# Minibinder design against a putative restriction endonuclease

The target was a putative restriction endonuclease from Actinomycetes, possibly a single domain of it.

Target sequence: MSAGPVAPAWMHEHVTAEQYDSWSEEQCAGIEIVDGMVVVSPSASKRRNRLARILANALDSAAGREWNADTDFDVRLQDVPLSNRRPDVVVHRADAIDVTPTRPEHVLLVVEAAAPFPVEVDLGAV

Starting binder: GSDEEDYRISVELFRPARERRREEELGEEDREELRRFFEAFLRFIETGDERDLEEALRIARDFEYFRRRVAFFVALRA

Predicted structure:
Amino acid sequence: MSAGPVAPAWMHEHVTAEQYDSWSEEQCAGIEIVDGMVVVSPSASKRRNRLARILANALDSAAGREWNADTDFDVRLQDVPLSNRRPDVVVHRADAIDVTPTRPEHVLLVVEAAAPFPVEVDLGAV
Amino acid sequence: GSDEEDYRISVELFRPARERRREEELGEEDREELRRFFEAFLRFIETGDERDLEEALRIARDFEYFRRRVAFFVALRA
């Protein structure tokens, strides 16, 4: 886990899907929810944003018509406890373009273009 | 060079919470396919050859169809 500011004490409370879904886009920017807990992500640099765009375009071209690659949106891993990620790039089913939230069954691959993200959800505990 | 080797890739599989049993998930064949995915994706990052990206995506799609329990999570360190 990248070292950052210590989260305020109130952030130890679990965020529910209902609470998260009531928030504005501005309120959700720069955060992810891991098992109900808020994780703050630093603002992306120009270089990181450029890398994400270039990778998404390459992935979209390679994925064929049944898949799209897009950036900067929520992937809802589970509702209870809430886990909601915003990977840099998501390869998803093209026919799910209007499905919100995007869920794992819609997703083929996610790419994070920054320091390794400490996600142990799939192989160890979930 | 050494700058190209600053990219680190880790591939992690994600499963929904309701599929919490994990011990029999990956056999030798599954681990081999994950290794092939990792190697193809790494070659694309290093060389820009889109044929390697297509190969990585083919492997990921096969996993999605047969397992439906995983999403590939790739972390790149620039």

All structures and binding outcomes here were predicted by computation, not measured.

## 1. L13Q, L53T

With L13Q and L53T, the binder likely ranked below the parent sequence. Leucines in its first strand and third helix became polar, but neither design had a reliable pose, so contacts offered no explanation.

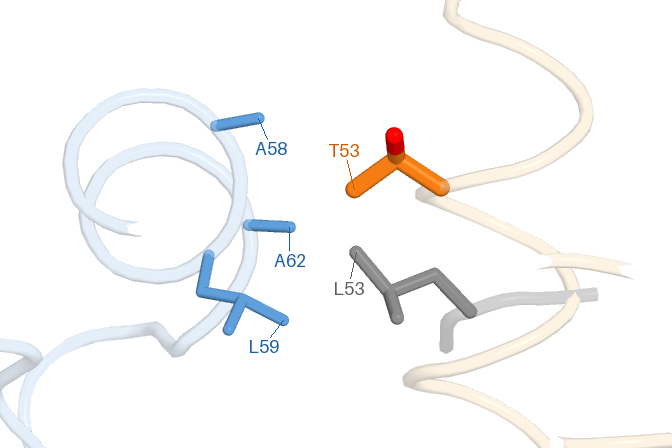
L53T near target A58, L59 and A62, with the old side chain gray, the new one orange and target residues blue. Throughout, dashed lines are the polar contacts of just the one model drawn; the text goes by what most predictions agree on, which may be fewer bonds.

## 2. R20I, L53E, R68E

Predicted engagement of the target by the R20I, L53E, R68E mutant waned. These changes to two helices and a loop made the binder more negative, and its placement remained uncertain.

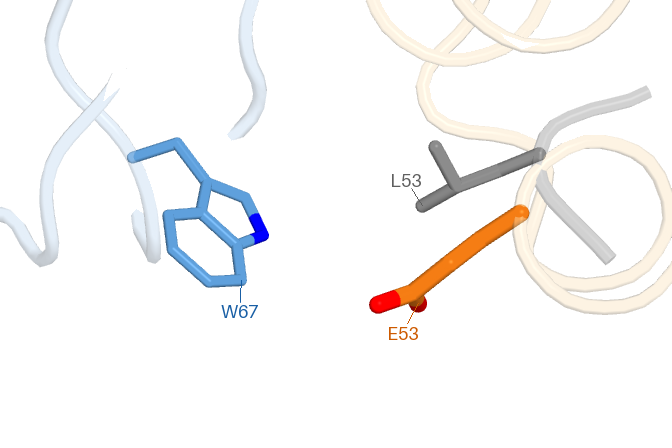
L53E near target W67, with the old binder laid onto the new pose.

## 3. E54R, L57S

Predicted affinity for the E54R, L57S mutant was compromised. The third helix had a charge reversed and lost a hydrophobic side chain. Again no dependable pose emerged, and the starting binder remained the parent sequence.

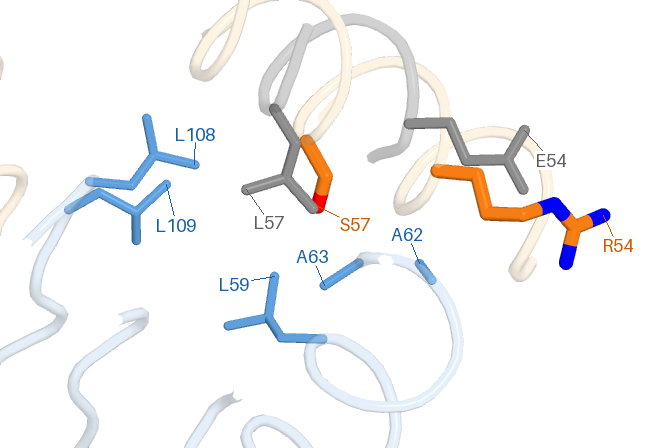
L57S and E54R near target L59, A62, A63, L108 and L109.

## 4. G1S, E64W

The G1S, E64W mutant, modelled with the target, was seemingly a far stronger binder and became the parent sequence. A credible pose appeared, with W64 in the third helix lying against target W67, R93 and L108, while S1 made no lasting contact. An indole plausibly suited those aromatic and aliphatic surfaces better than a carboxylate, although neither change was tested alone.

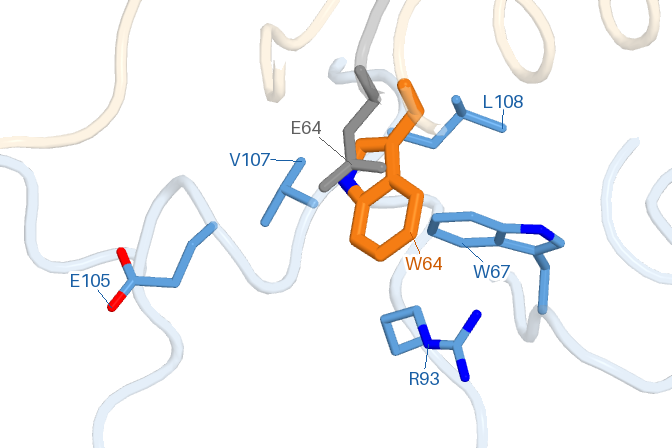
E64W near target W67, R93, E105, V107 and L108.

## 5. I45F, L76V

The I45F, L76V mutant's affinity was estimated to be lower than that of the parent sequence. In the second strand, V76 kept the backbone hydrogen bonds to target E112 and A114 but lost leucine's packing against target L51 and V111, perhaps for lack of reach.

In the second helix, I45 had only grazed target L55, whereas F45 met target R47, R50, L51 and I54. The pose shifted, bringing binder F37 and F38 onto the target helix but taking binder L53 off target A58, L59 and A62.

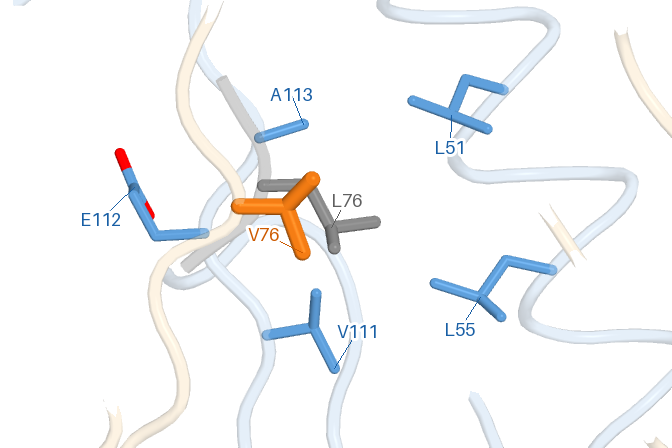
L76V near target L51, L55, V111, E112 and A113.

## 6. L26E, L34F, A78E

With L26E, L34F and A78E, the binder likely ranked far below the parent sequence, and no reliable pose remained. Loop residue L26 had rested on target V126, and A78 had brushed target A114. Charges may have suited these nonpolar partners poorly, or a larger residue at 34, previously without stable target contact, may have disturbed the binder's second helix.

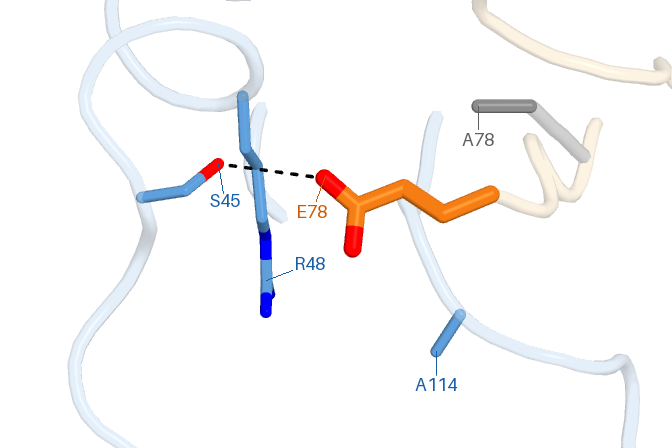
A78E near target S45, R48 and A114.

## 7. L13P, L26P

Predicted engagement by the L13P, L26P mutant weakened. Both leucines had touched target V126, whereas P13 only skimmed target D122 and P26 had no lasting partner. Binder F14 gained target V75, but binder F73 lost target V119. Proline's restricted backbone may also have strained the first strand.

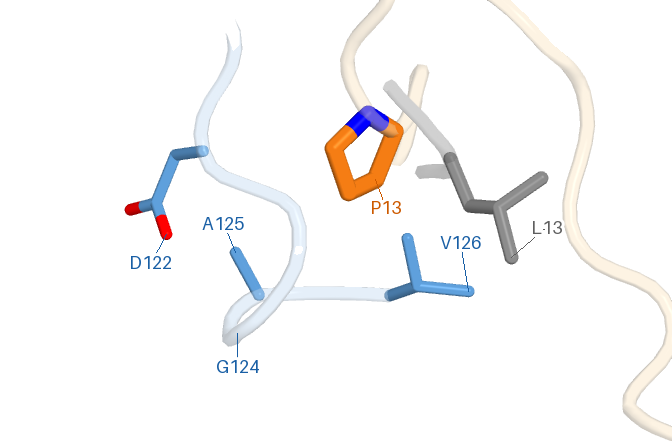
L13P near target D122, G124, A125 and V126.

## 8. W64K, L76I, R77E

Predicted affinity fell sharply for the W64K, L76I, R77E mutant, whose pose became uncertain. Three interface residues changed together: W64 had met target W67, R93 and L108, L76 had met target L51 and V111, and R77 had lain against target A114. The loss could not be assigned to any one change.

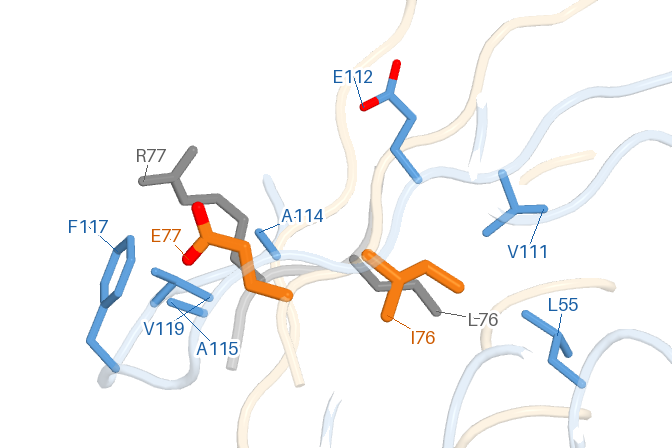
L76I and R77E near target L55, V111, E112, A114, A115, F117 and V119.

## 9. E23W, L57I, L76E

The modelled E23W, L57I, L76E mutant was seemingly a far weaker binder, without a dependable pose. E23 had made no stable contact, but L57 had covered target L59, A62 and A63. Replacing L76, which had lain against target L51 and V111, with a charge was a plausible cost, since burying a carboxylate strips it of water.

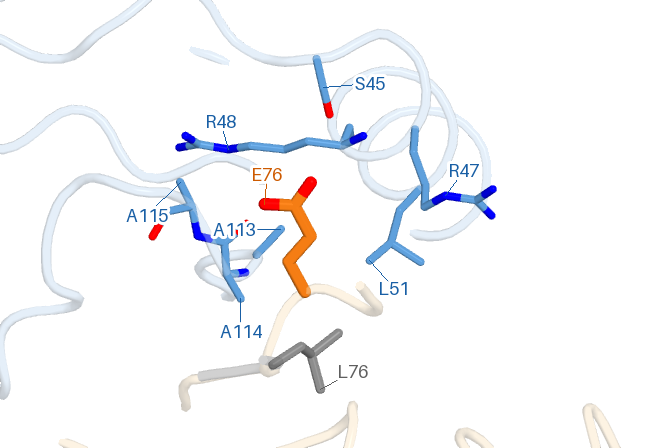
L76E, laid onto the parent sequence's pose, near target S45, R47, R48, L51 and A113–A115.

## 10. L13V, R15Q, A60L

The L13V, R15Q, A60L mutant's affinity was estimated to be far below that of the parent sequence, and its placement was unreliable. L13 had touched target V126, and R15 had grazed target G124. In the third helix, A60 had sat against target L108, where leucine may have been too bulky.

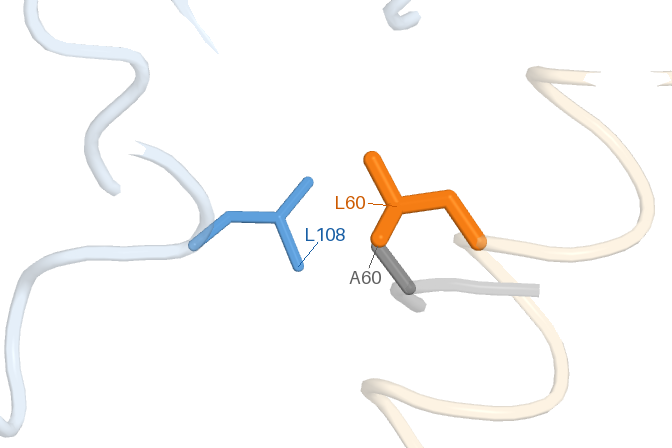
A60L, laid onto the parent sequence's pose, near target L108.

## 11. E54R, F72L, L76I

With E54R, F72L and L76I, the binder likely ranked above the parent sequence, which it replaced. R54 lay against target A62, which E54 had only brushed. L72 kept the backbone hydrogen bonds to target L108 and V110, and I76 kept those to target E112 and A114, still touching target V111 but no longer L51.

The pose shifted: binder F14 gained target V75 and R85, binder P16 gained target Q78, and binder F73 lost target V119. E54R and L76I had each appeared in a mutant predicted to be weaker, so the accompanying changes evidently mattered.

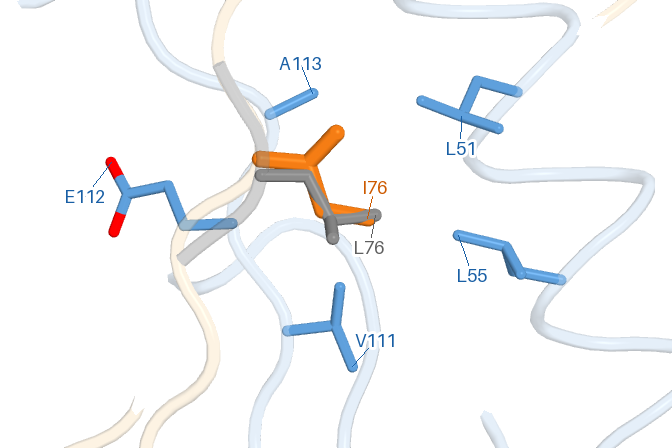
L76I near target L51, L55, V111, E112 and A113.

## 12. E50M, W64R, F73L

Predicted engagement by the E50M, W64R, F73L mutant intensified, and it became the parent sequence. E50 had lacked a stable partner, whereas M50 placed a nonpolar side chain on target A58 and A62.

R64 gave up tryptophan's contact with target W67 but still lay along target E105 and L108, and it hydrogen-bonded to the target backbone at E105 as well as V107. Arginine's long stem and polar tip may have suited this mixed surface. L73 kept target V110 but lost E112. As the pose moved, binder A78 reached target P118 and binder V74 left target V111.

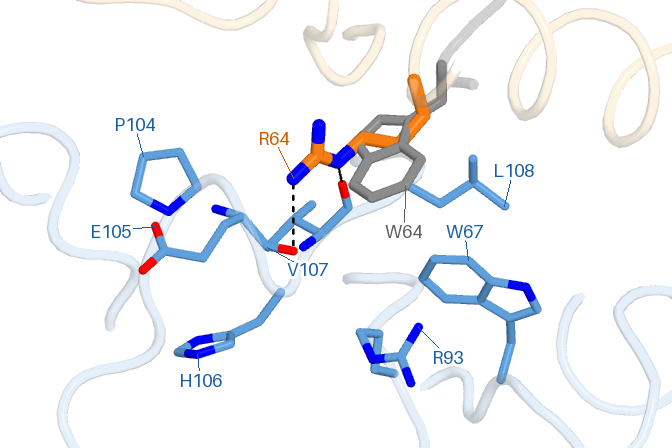
W64R near target W67, R93 and P104–L108.

## 13. E5W, F37W, I76E

Predicted affinity dropped steeply for the E5W, F37W, I76E mutant, and no credible pose survived. E5 had touched target V119, F37 target L109, and I76 target V111 and F117. The tryptophans may have crowded their sites, and glutamate at 76 again accompanied a large loss, consistent with a preference for nonpolar side chains there.

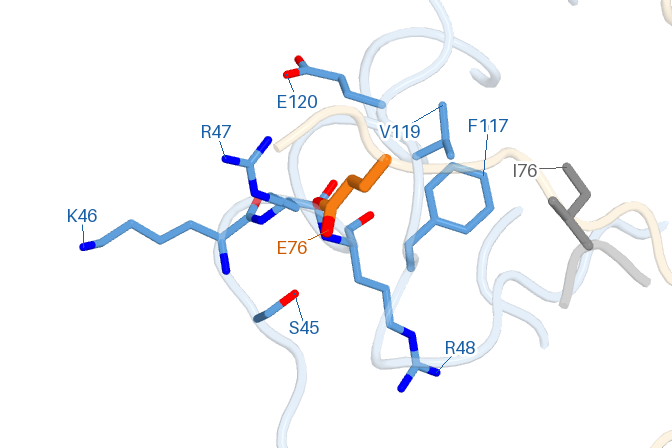
I76E, laid onto the parent sequence's pose, near target S45–R48, F117, V119 and E120.

## 14. F14V, R77W, A78R

In the model, the F14V, R77W, A78R mutant was seemingly a much weaker binder. Loop residue F14 had spanned target V75, L77, R85 and V110, while the smaller valine reached only L77. W77 met target P116 instead of A114, and R78 lost alanine's contact with target P118. The pose shifted, separating binder P16 from target Q78 and binder R18 from target P81. Relieving a like-charge approach between binder R20 and target R85 apparently did not compensate.

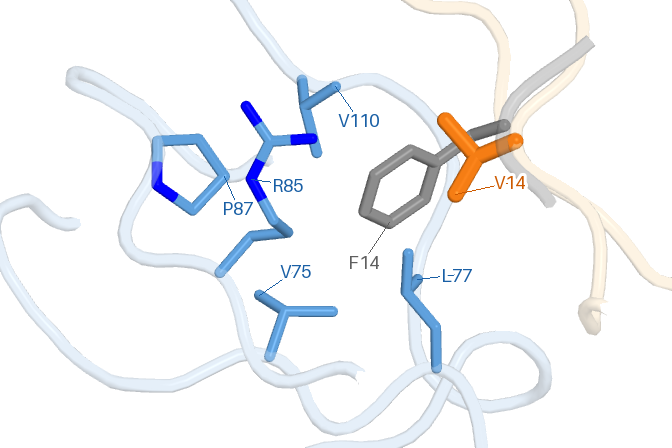
F14V near target V75, L77, R85, P87 and V110.

## 15. F14L, L57F, R64P

The F14L, L57F, R64P mutant's estimated affinity was far lower than that of the parent sequence. L14 held target L77 and V110 but not V75 or R85. F57 kept target A63 and traded L59 and A62 for W67 and L108. P64 lost all of arginine's contacts and may have distorted the third helix. In the altered pose, binder R18, M50 and Y65 left target P81, A62 and W67, respectively.

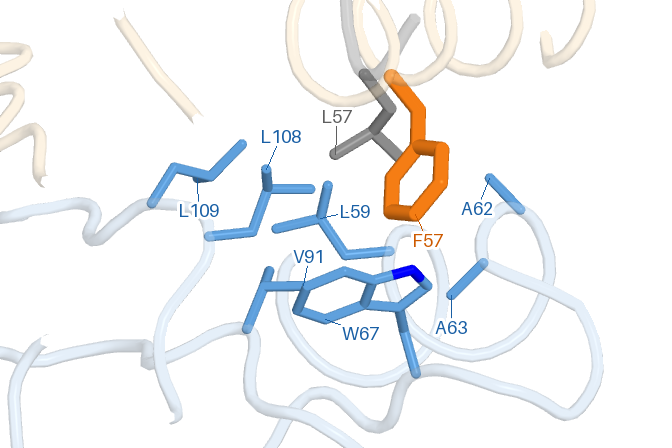
L57F near target L59, A62, A63, W67, V91, L108 and L109.

## 16. S2V, R15V, A78L

With S2V, R15V and A78L, the binder likely ranked above the parent sequence, and all three loop changes were kept. The contacts did not explain the gain: position 2 still had no stable partner, V15 grazed target L77 as arginine had, and L78 lost the contact with target P118.

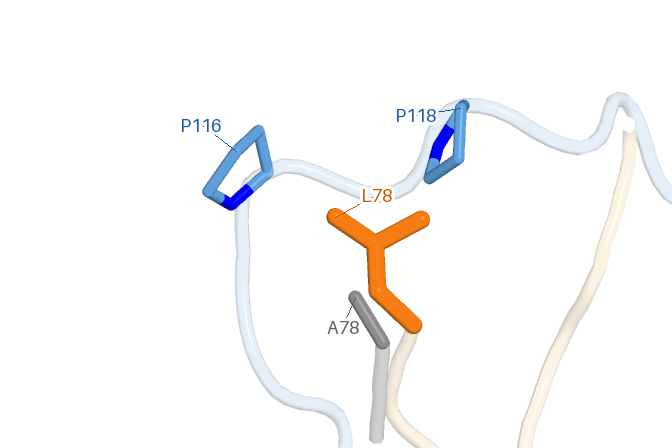
A78L near target P116 and P118.

## 17. V15M, P16R, R18F

Predicted engagement by the V15M, P16R, R18F mutant waned greatly. M15 moved to target A125, R16 exchanged proline's packing on target L77 and Q78 for a salt bridge with target D35, and F18 met target P104 and V107 instead of D35 and P81.

In the shifted pose, binder D6 formed a salt bridge with target R85, binder L13 reached target V34, and binder F14 gained target P87 but lost V75. The new contacts seemingly could not replace the loop's earlier fit, which proline's rigidity may have supported.

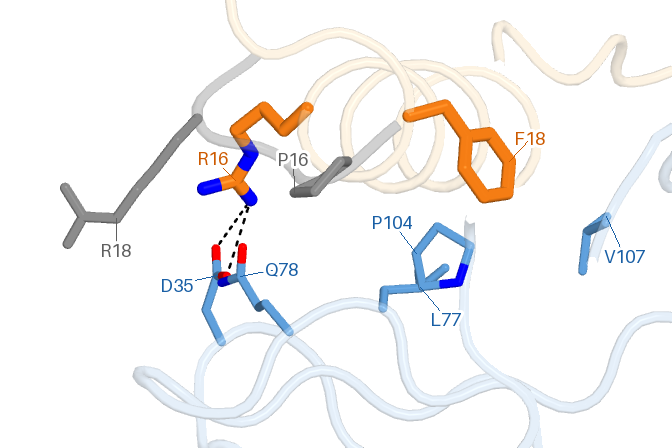
R18F and P16R near target D35, L77, Q78, P104 and V107, with the old binder laid onto the new pose.

## What the predictions favored

Mutant 16 was the best design, with a confidently modelled interface and far stronger predicted binding than the starting binder.

Final binder: SVDEEDYRISVELFVPARERRREEELGEEDREELRRFFEAFLRFIETGDMRDLREALRIARDFRYFRRRVALLVAIRL

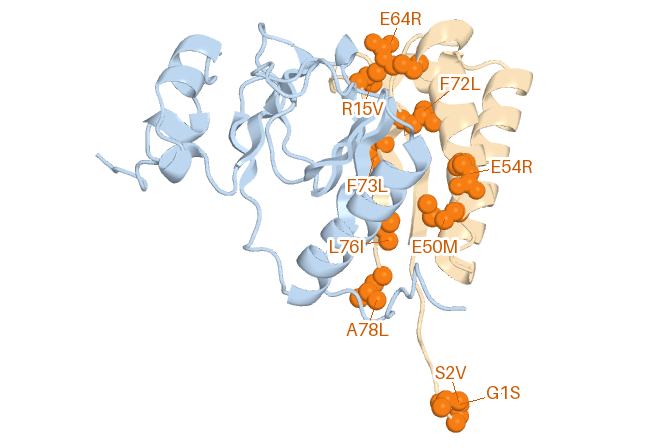
The final complex, with the target pale blue, the binder pale orange and side chains differing from the start as orange spheres.

The predictions favored a binder strand paired with the target's L108–A114 strand through backbone hydrogen bonds from L72, V74 and I76. Position 76 appeared to need a sizeable aliphatic side chain, leucine or isoleucine, against target L51 and V111.

Beside this strand, binder F44, M50, L53, R54 and L57 covered the target's A58–A63 helical face with mostly nonpolar surface, and binder F37 met target L109. Target L108 was met by a small residue at binder position 60 and by R61, A71 and R64. Position 64 accommodated tryptophan or arginine, both able to combine packing with hydrogen bonds to the target backbone, while binder Y65 lay against target W67. In the binder's loop, aromatic F14 spanned target V75, L77, R85 and V110, flanked by P16 on target L77 and Q78 and by R18 on target D35 and P81.

The predictions disfavored mutants with glutamate or valine at 76, smaller residues at 14, leucine at 60, lysine or proline at 64, or a rebuilt 15–18 loop. Every mutant carried several changes, so these preferences remained inferences from combinations.